Researcher: The target is NADH dehydrogenase [ubiquinone] 1 alpha subcomplex assembly factor 3 from Hyphomicrobiales, possibly just one domain of it: MAERPSTPFLPRQVPVGGYSERFFHFAGMSHDGSLLALPSGMSAWPVESFSALTTSDLAPVIAEARAFDLLILGTGRDPAHLPERMKVALRNAGIRFELMPTPAAASTYNILLGEGRPVAAALIAF

The starting nanobody, numbered sequentially along the chain, is: DVQLVESGGGLVQPGGSLRLSCAASESLASLGTMAWYRQGPGEQRELVAVITTGGSTVYADSVKGRFTISRDNAKNMVYLLMSNLRPEDTAVYYCNRIEGSPWGQGTQVTVSS

Backbone model:
Amino acid sequence: MAERPSTPFLPRQVPVGGYSERFFHFAGMSHDGSLLALPSGMSAWPVESFSALTTSDLAPVIAEARAFDLLILGTGRDPAHLPERMKVALRNAGIRFELMPTPAAASTYNILLGEGRPVAAALIAF
Amino acid sequence: DVQLVESGGGLVQPGGSLRLSCAASESLASLGTMAWYRQGPGEQRELVAVITTGGSTVYADSVKGRFTISRDNAKNMVYLLMSNLRPEDTAVYYCNRIEGSPWGQGTQVTVSS
Repeated sequence: MAERPSTPFLPRQVPVGGYSERFFHFAGMSHDGSLLALPSGMSAWPVESFSALTTSDLAPVIAEARAFDLLILGTGRDPAHLPERMKVALRNAGIRFELMPTPAAASTYNILLGEGRPVAAALIAF
Repeated sequence: DVQLVESGGGLVQPGGSLRLSCAASESLASLGTMAWYRQGPGEQRELVAVITTGGSTVYADSVKGRFTISRDNAKNMVYLLMSNLRPEDTAVYYCNRIEGSPWGQGTQVTVSS
């Protein structure tokens, strides 16, 4: 079984201040690797690439489905499609989602967060 | 209230190393995400390194590659291994839970030739 997510780096969502060369920058710090920005906070997401993504990797997002209206899923460098089984899992949890390359996803998340919209982001590093 | 005791500071030459320790009065598992902060002369306290219960870390850009945060839940200890120290690392170093209070006394690190 995949290891459960630990406590977040920060206990609240913050803007992603930048993304460069596999690092996400936020709150004056940098994280090497994929990132979850959920209502509960900013956390490491142990997913190495979009092609390695499994349905169980979505569990932390689904666990908070009642706390946000839209999931922004960053697919890495290139646009990508979710397998149908993952779309069904998100749909069954009542989660609306949009896919886009990770840099665009981070920017979209920042805009929606700044507008006060309940949003989640799951960002694949590349 | 959680009590946090920092130790291991001292005077060191540029390029030197120090290991800071933080003893917590409560279980680290219950405290959650832990962090080291520092405050230089006349400056605001700033976040230096963060470690989650699962061992994931983030670092301030100014220390990345030189500092390593670690935790030992069995001993209720958080550590900061500092290497290749620079004069700008001179500060009082504090540990705490992320965005927590109150603060301990801190431990002074002075990097000077």

Modeller: All structures and effects on binding here are computed predictions, not measurements.

Researcher: Were the binder to carry G55→R in CDR2, how would it fare against the starting design?

Modeller: It is predicted to bind better, and becomes the template, the best design so far. Neither glycine nor arginine makes a steady contact with the target, so the contacts don't explain the gain.

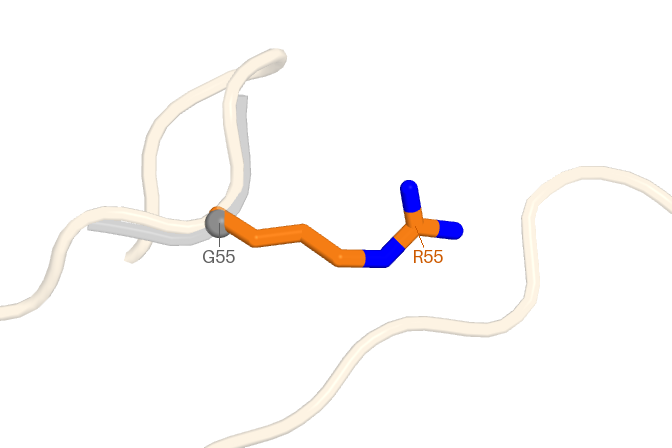
G55→R, with no target residue near enough to draw; close-ups show the old side chain in gray, the new in orange and target residues in blue. In every panel, a dashed line is a polar contact in that particular model; the text counts only contacts that most of the models share.

Researcher: Does G32→F in CDR1 give the target a stronger partner than the template?

Modeller: No, an equivalent one is predicted, so the template stays. Glycine only grazes the target's T7, and the much larger ring does no more.

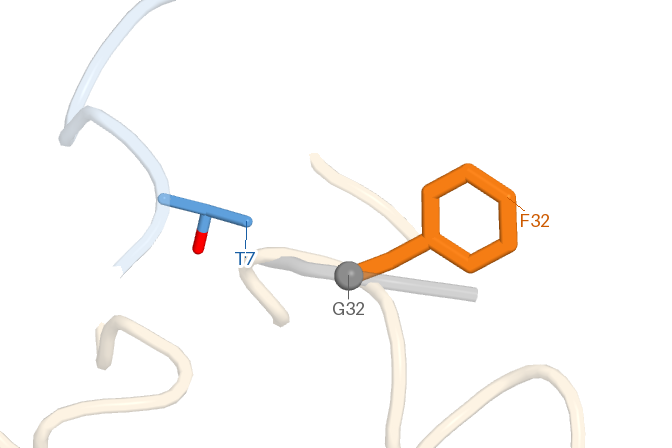
G32→F beside the target's T7.

Researcher: Is a variant with V50→L and T52→H, both in CDR2, going to bind worse?

Modeller: Yes, far worse by prediction, with no reliable pose. In the template, V50 rests against the target's F9 and M29, while T52 hydrogen-bonds to its S6 and lies against T7 and F9. Larger side chains may crowd this area, though either substitution could be responsible.

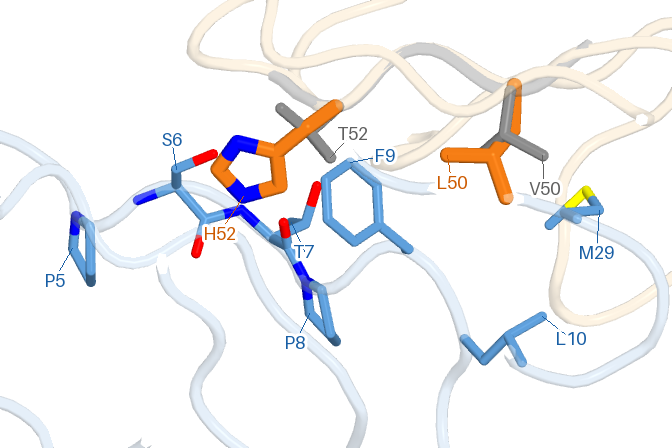
V50→L and T52→H laid onto the earlier pose, with target residues P5 to L10 and M29.

Researcher: Does A29→L in CDR1 strengthen the binder's hold?

Modeller: No, predicted binding stays roughly where it was, and we keep alanine. It brushes the target's R4, whereas leucine has no steady contact, which suggests that touch matters little.

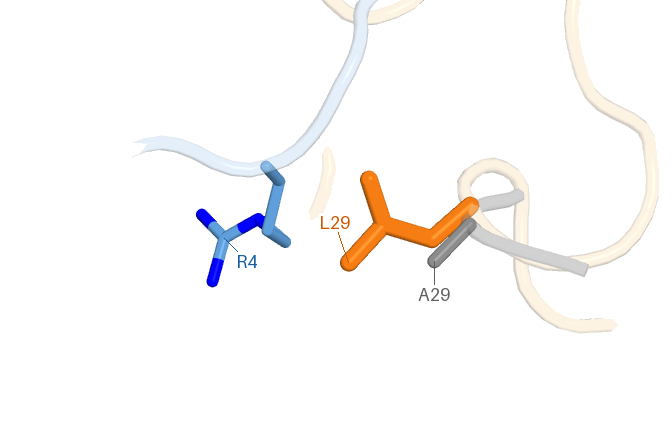
A29→L near the target's R4.

Researcher: Does E99→V in CDR3 make the binder stick better?

Modeller: No, predicted binding is far worse, and the binder has no dependable placement. E99 sits against the target's P11 and forms a salt bridge with its R12. Valine is shorter and uncharged, so losing that pairing is a plausible cause.

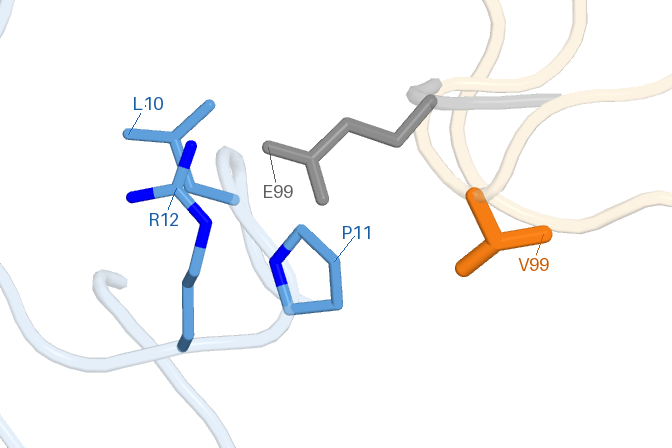
E99→V laid onto the earlier pose, with the target's L10, P11 and R12.

Researcher: How would the binder fare with T53→I in CDR2?

Modeller: Likely far worse than the template. T53 hydrogen-bonds to the target's T7 through both side chain and backbone. Isoleucine, lacking a hydroxyl, still touches T7 but makes none of those bonds. The binder's T33, T52 and I98 also lose packing against the target's F9, T7 and P11, respectively, so the bonds seem to help seat that whole stretch.

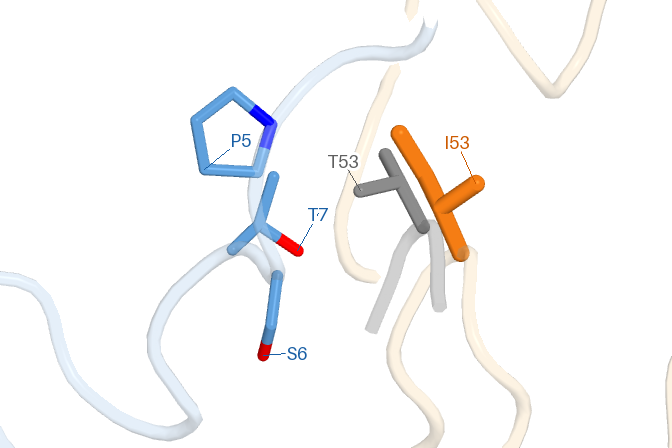
T53→I with the target's P5, S6 and T7.

Researcher: Would T33→M in CDR1 make a stronger partner?

Modeller: No, a far weaker one is predicted, without a credible pose. T33 hydrogen-bonds to the target's T7 and the backbone of P8, and nestles against F9. Methionine is longer and has no hydroxyl, so it probably suits this close polar contact poorly.

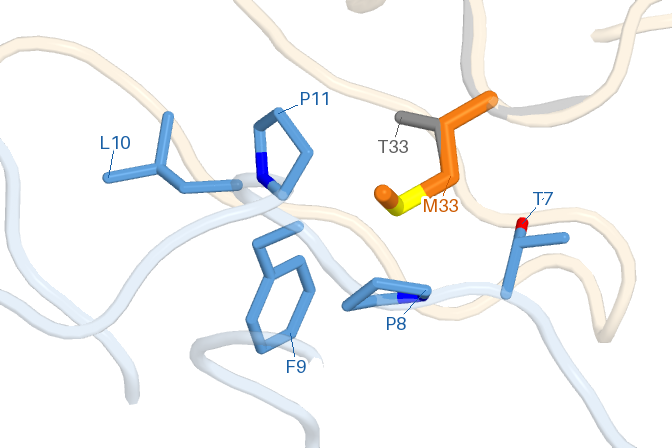
T33→M laid onto the earlier pose, with target residues T7 to P11.

Researcher: Will T33→I together with S56→R in CDR2 bind worse?

Modeller: Yes, the prediction is far worse, with no settled pose. Isoleucine keeps threonine's branching but drops the hydroxyl, while arginine puts a long, charged chain where serine touches the target's F9. This trial can't separate the two effects.

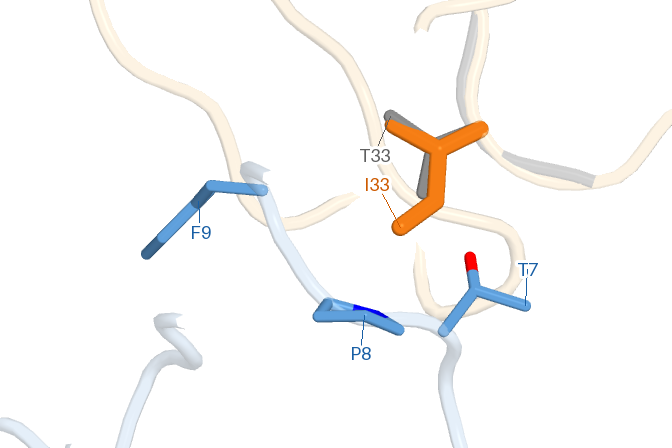
T33→I laid onto the earlier pose, with the target's T7, P8 and F9.

Researcher: Do T52→S and Y59→K, both in CDR2, strengthen the hold?

Modeller: No, it is predicted to weaken greatly, and the pose is uncertain. Serine keeps a hydroxyl but lacks the methyl that may help T52 fit against the target's T7 and F9. Y59 bonds backbone to backbone with the target's S30, which lysine could do in principle, but the tyrosine ring may support the local fold. Either loss might matter.

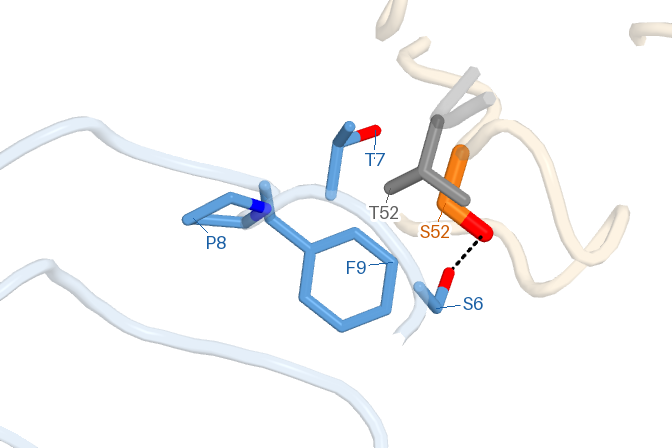
T52→S with target residues S6 to F9.

Researcher: Does the binder stick better with T53→S and S56→I?

Modeller: No, binding is expected to be far worse, and no trustworthy pose emerges. Serine could still hydrogen-bond to the target's T7 but offers less surface, and isoleucine adds bulk beside its F9. Keeping a hydroxyl at 53 is not enough in this combination.

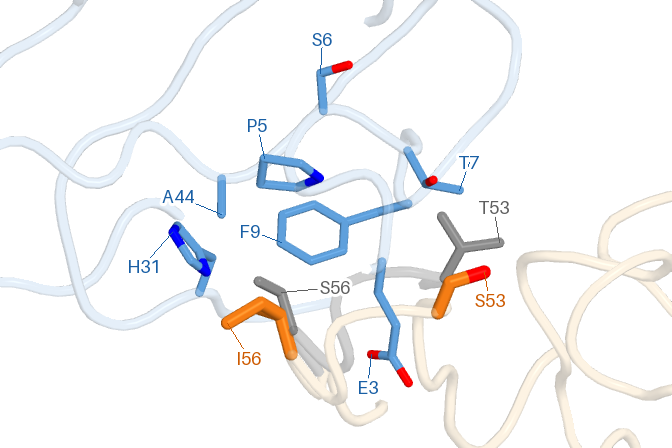
T53→S and S56→I among target residues including S6, T7, F9, H31 and A44.

Researcher: Were the binder to carry G32→Y and, in CDR2, V58→A, how would it compare?

Modeller: Likely far better, and this becomes the template, with R55 retained. Y32 only skims the target's T7, as glycine did. A58 keeps valine's contacts with the target's F9, M29 and H31, but not with its S30. The binder's T57 gains a backbone hydrogen bond to that H31, while its I98 loses touch with the target's P11. The smaller alanine may let the backbone approach more closely, though neither substitution is isolated here.

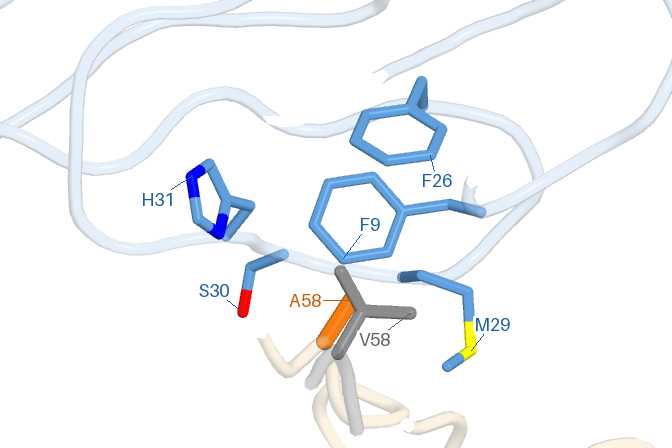
V58→A with the target's F9, F26, M29, S30 and H31.

Researcher: Do T52→S and T53→F give the target a stronger partner?

Modeller: No, a far weaker one, by prediction. Both new residues merely graze the target's T7, and the threonines' hydrogen bonds to its S6 and T7 vanish. The binder's G54 also loses its backbone bond to S6, and its T33 and I98 come away from the target's F9 and L10. The ring probably fits poorly, but serine may share the blame.

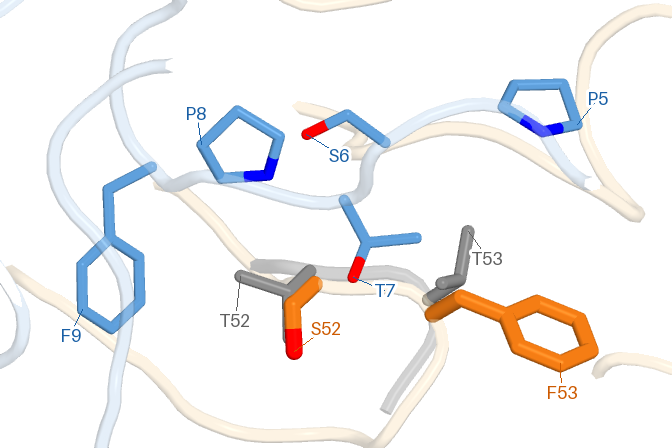
T52→S and T53→F with target residues P5 to F9.

Researcher: Is S30→G, in the binder's CDR1, going to bind worse?

Modeller: No, it is predicted to bind about equally, and the template keeps serine. Neither residue touches the target steadily, so there seems little to lose.

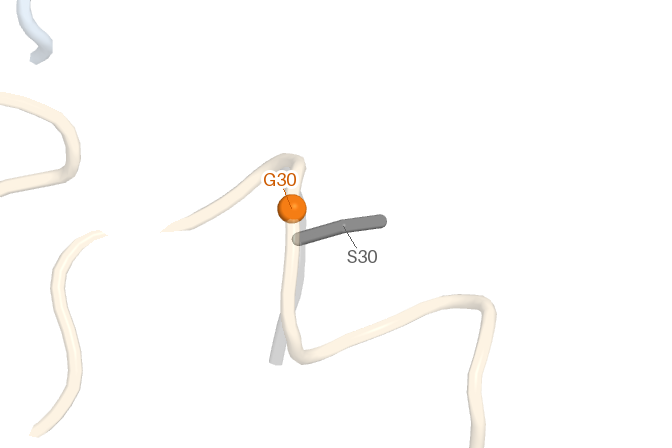
The binder's S30→G, with no target residue near enough to draw.

Researcher: Do S30→L and E99→T strengthen the binder's hold?

Modeller: No, predicted binding is far weaker. The binder's position 30 still has no lasting contact, while threonine at 99 loses both the packing on the target's P11 and the salt bridge to R12. Given the result with E99→V, I suspect the missing glutamate, without ruling out the leucine.

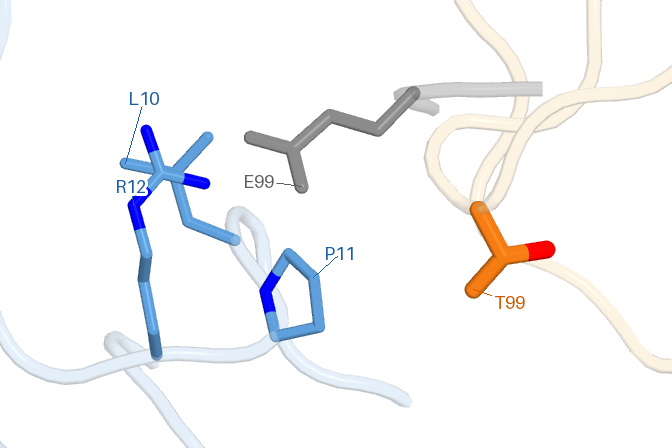
E99→T with the target's L10, P11 and R12.

Researcher: Do S56→Y and A58→F make the binder stick better?

Modeller: No, predicted binding is far worse, and the binder adopts a different pose. Both positions leave the target's F9. Y56 now meets the target's L70 and L112 and hydrogen-bonds to R117, while F58 lies against its L112 and E115. Two rings may be too much for the original site, and the new contacts apparently don't compensate.

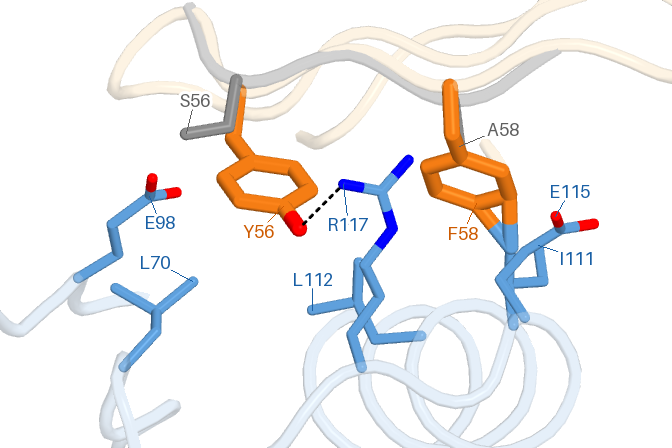
S56→Y and A58→F, with the old binder laid onto the new pose, near target residues including L70, L112, E115 and R117.

Researcher: How would T33→I alone fare against the current template?

Modeller: Likely far worse, with no convincing pose. Here T33 hydrogen-bonds to the target's T7 and P8 and touches F9. Isoleucine is similarly branched, yet fares as badly as methionine, which points to a need for the hydroxyl, the small size or both.

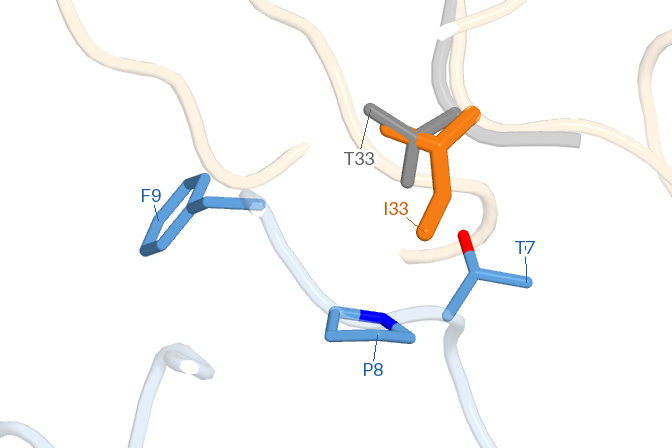
T33→I laid onto the earlier pose, beside the target's T7, P8 and F9.

Researcher: Do Y32→Q and S56→N make a stronger partner?

Modeller: No, the prediction is an equivalent one, so the template stands. Q32 brushes the target's T7 as tyrosine did. N56 keeps the contact with its F9 and adds A44, while the binder's A58 loses the target's H31. A ring at 32 appears dispensable, at least alongside asparagine at 56.

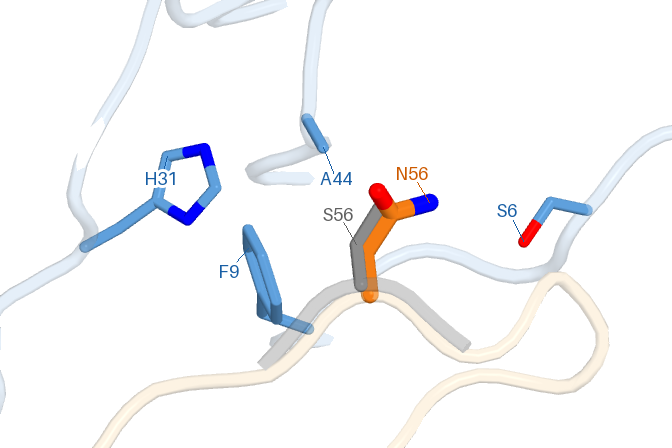
S56→N with the target's S6, F9, H31 and A44.

Researcher: Which design comes out best overall?

Modeller: The one carrying G32→Y, G55→R and V58→A. It has a confidently modelled interface and is predicted to bind far better than the start: DVQLVESGGGLVQPGGSLRLSCAASESLASLYTMAWYRQGPGEQRELVAVITTGRSTAYADSVKGRFTISRDNAKNMVYLLMSNLRPEDTAVYYCNRIEGSPWGQGTQVTVSS

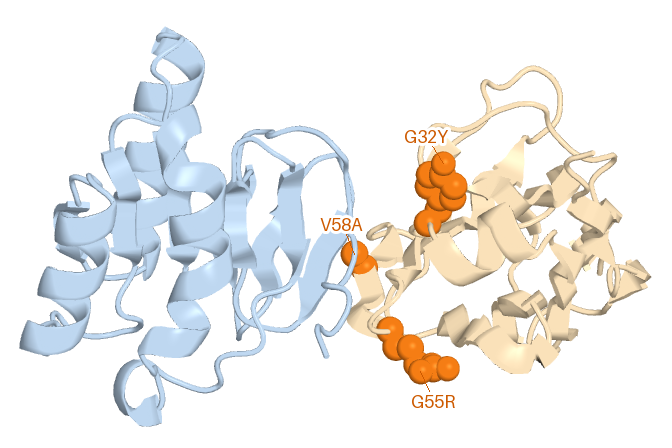
The final complex, with the target in pale blue, the binder in pale orange and side chains that differ from the start as orange spheres.

Researcher: What does this target want from a binder?

Modeller: The predictions favor small hydroxyl-bearing residues along the target's S6 to F9 loop. That means threonine at binder positions 33 and 53, and probably 52, which is only changed in pairs. They also favor glutamate at 99, opposite the target's R12.

Around the target's F9 and M29, compact side chains seem to suit: valine at 50, alanine at 58, and serine or asparagine at 56, with the binder's L47 and I98 adding hydrophobic contacts to the target's M29 and L10. The backbones of the binder's T57 and Y59 bond to the target's H31 and S30, and probably need room to do so. Arginine at 55 is favored for no clear reason, and binder positions 29, 30 and 32 tolerate some change.

The predictions argue against hydrophobic replacements for the threonines, removing the charge at 99 and, on the evidence of paired substitutions, adding much bulk at 50, 52, 56 or 58.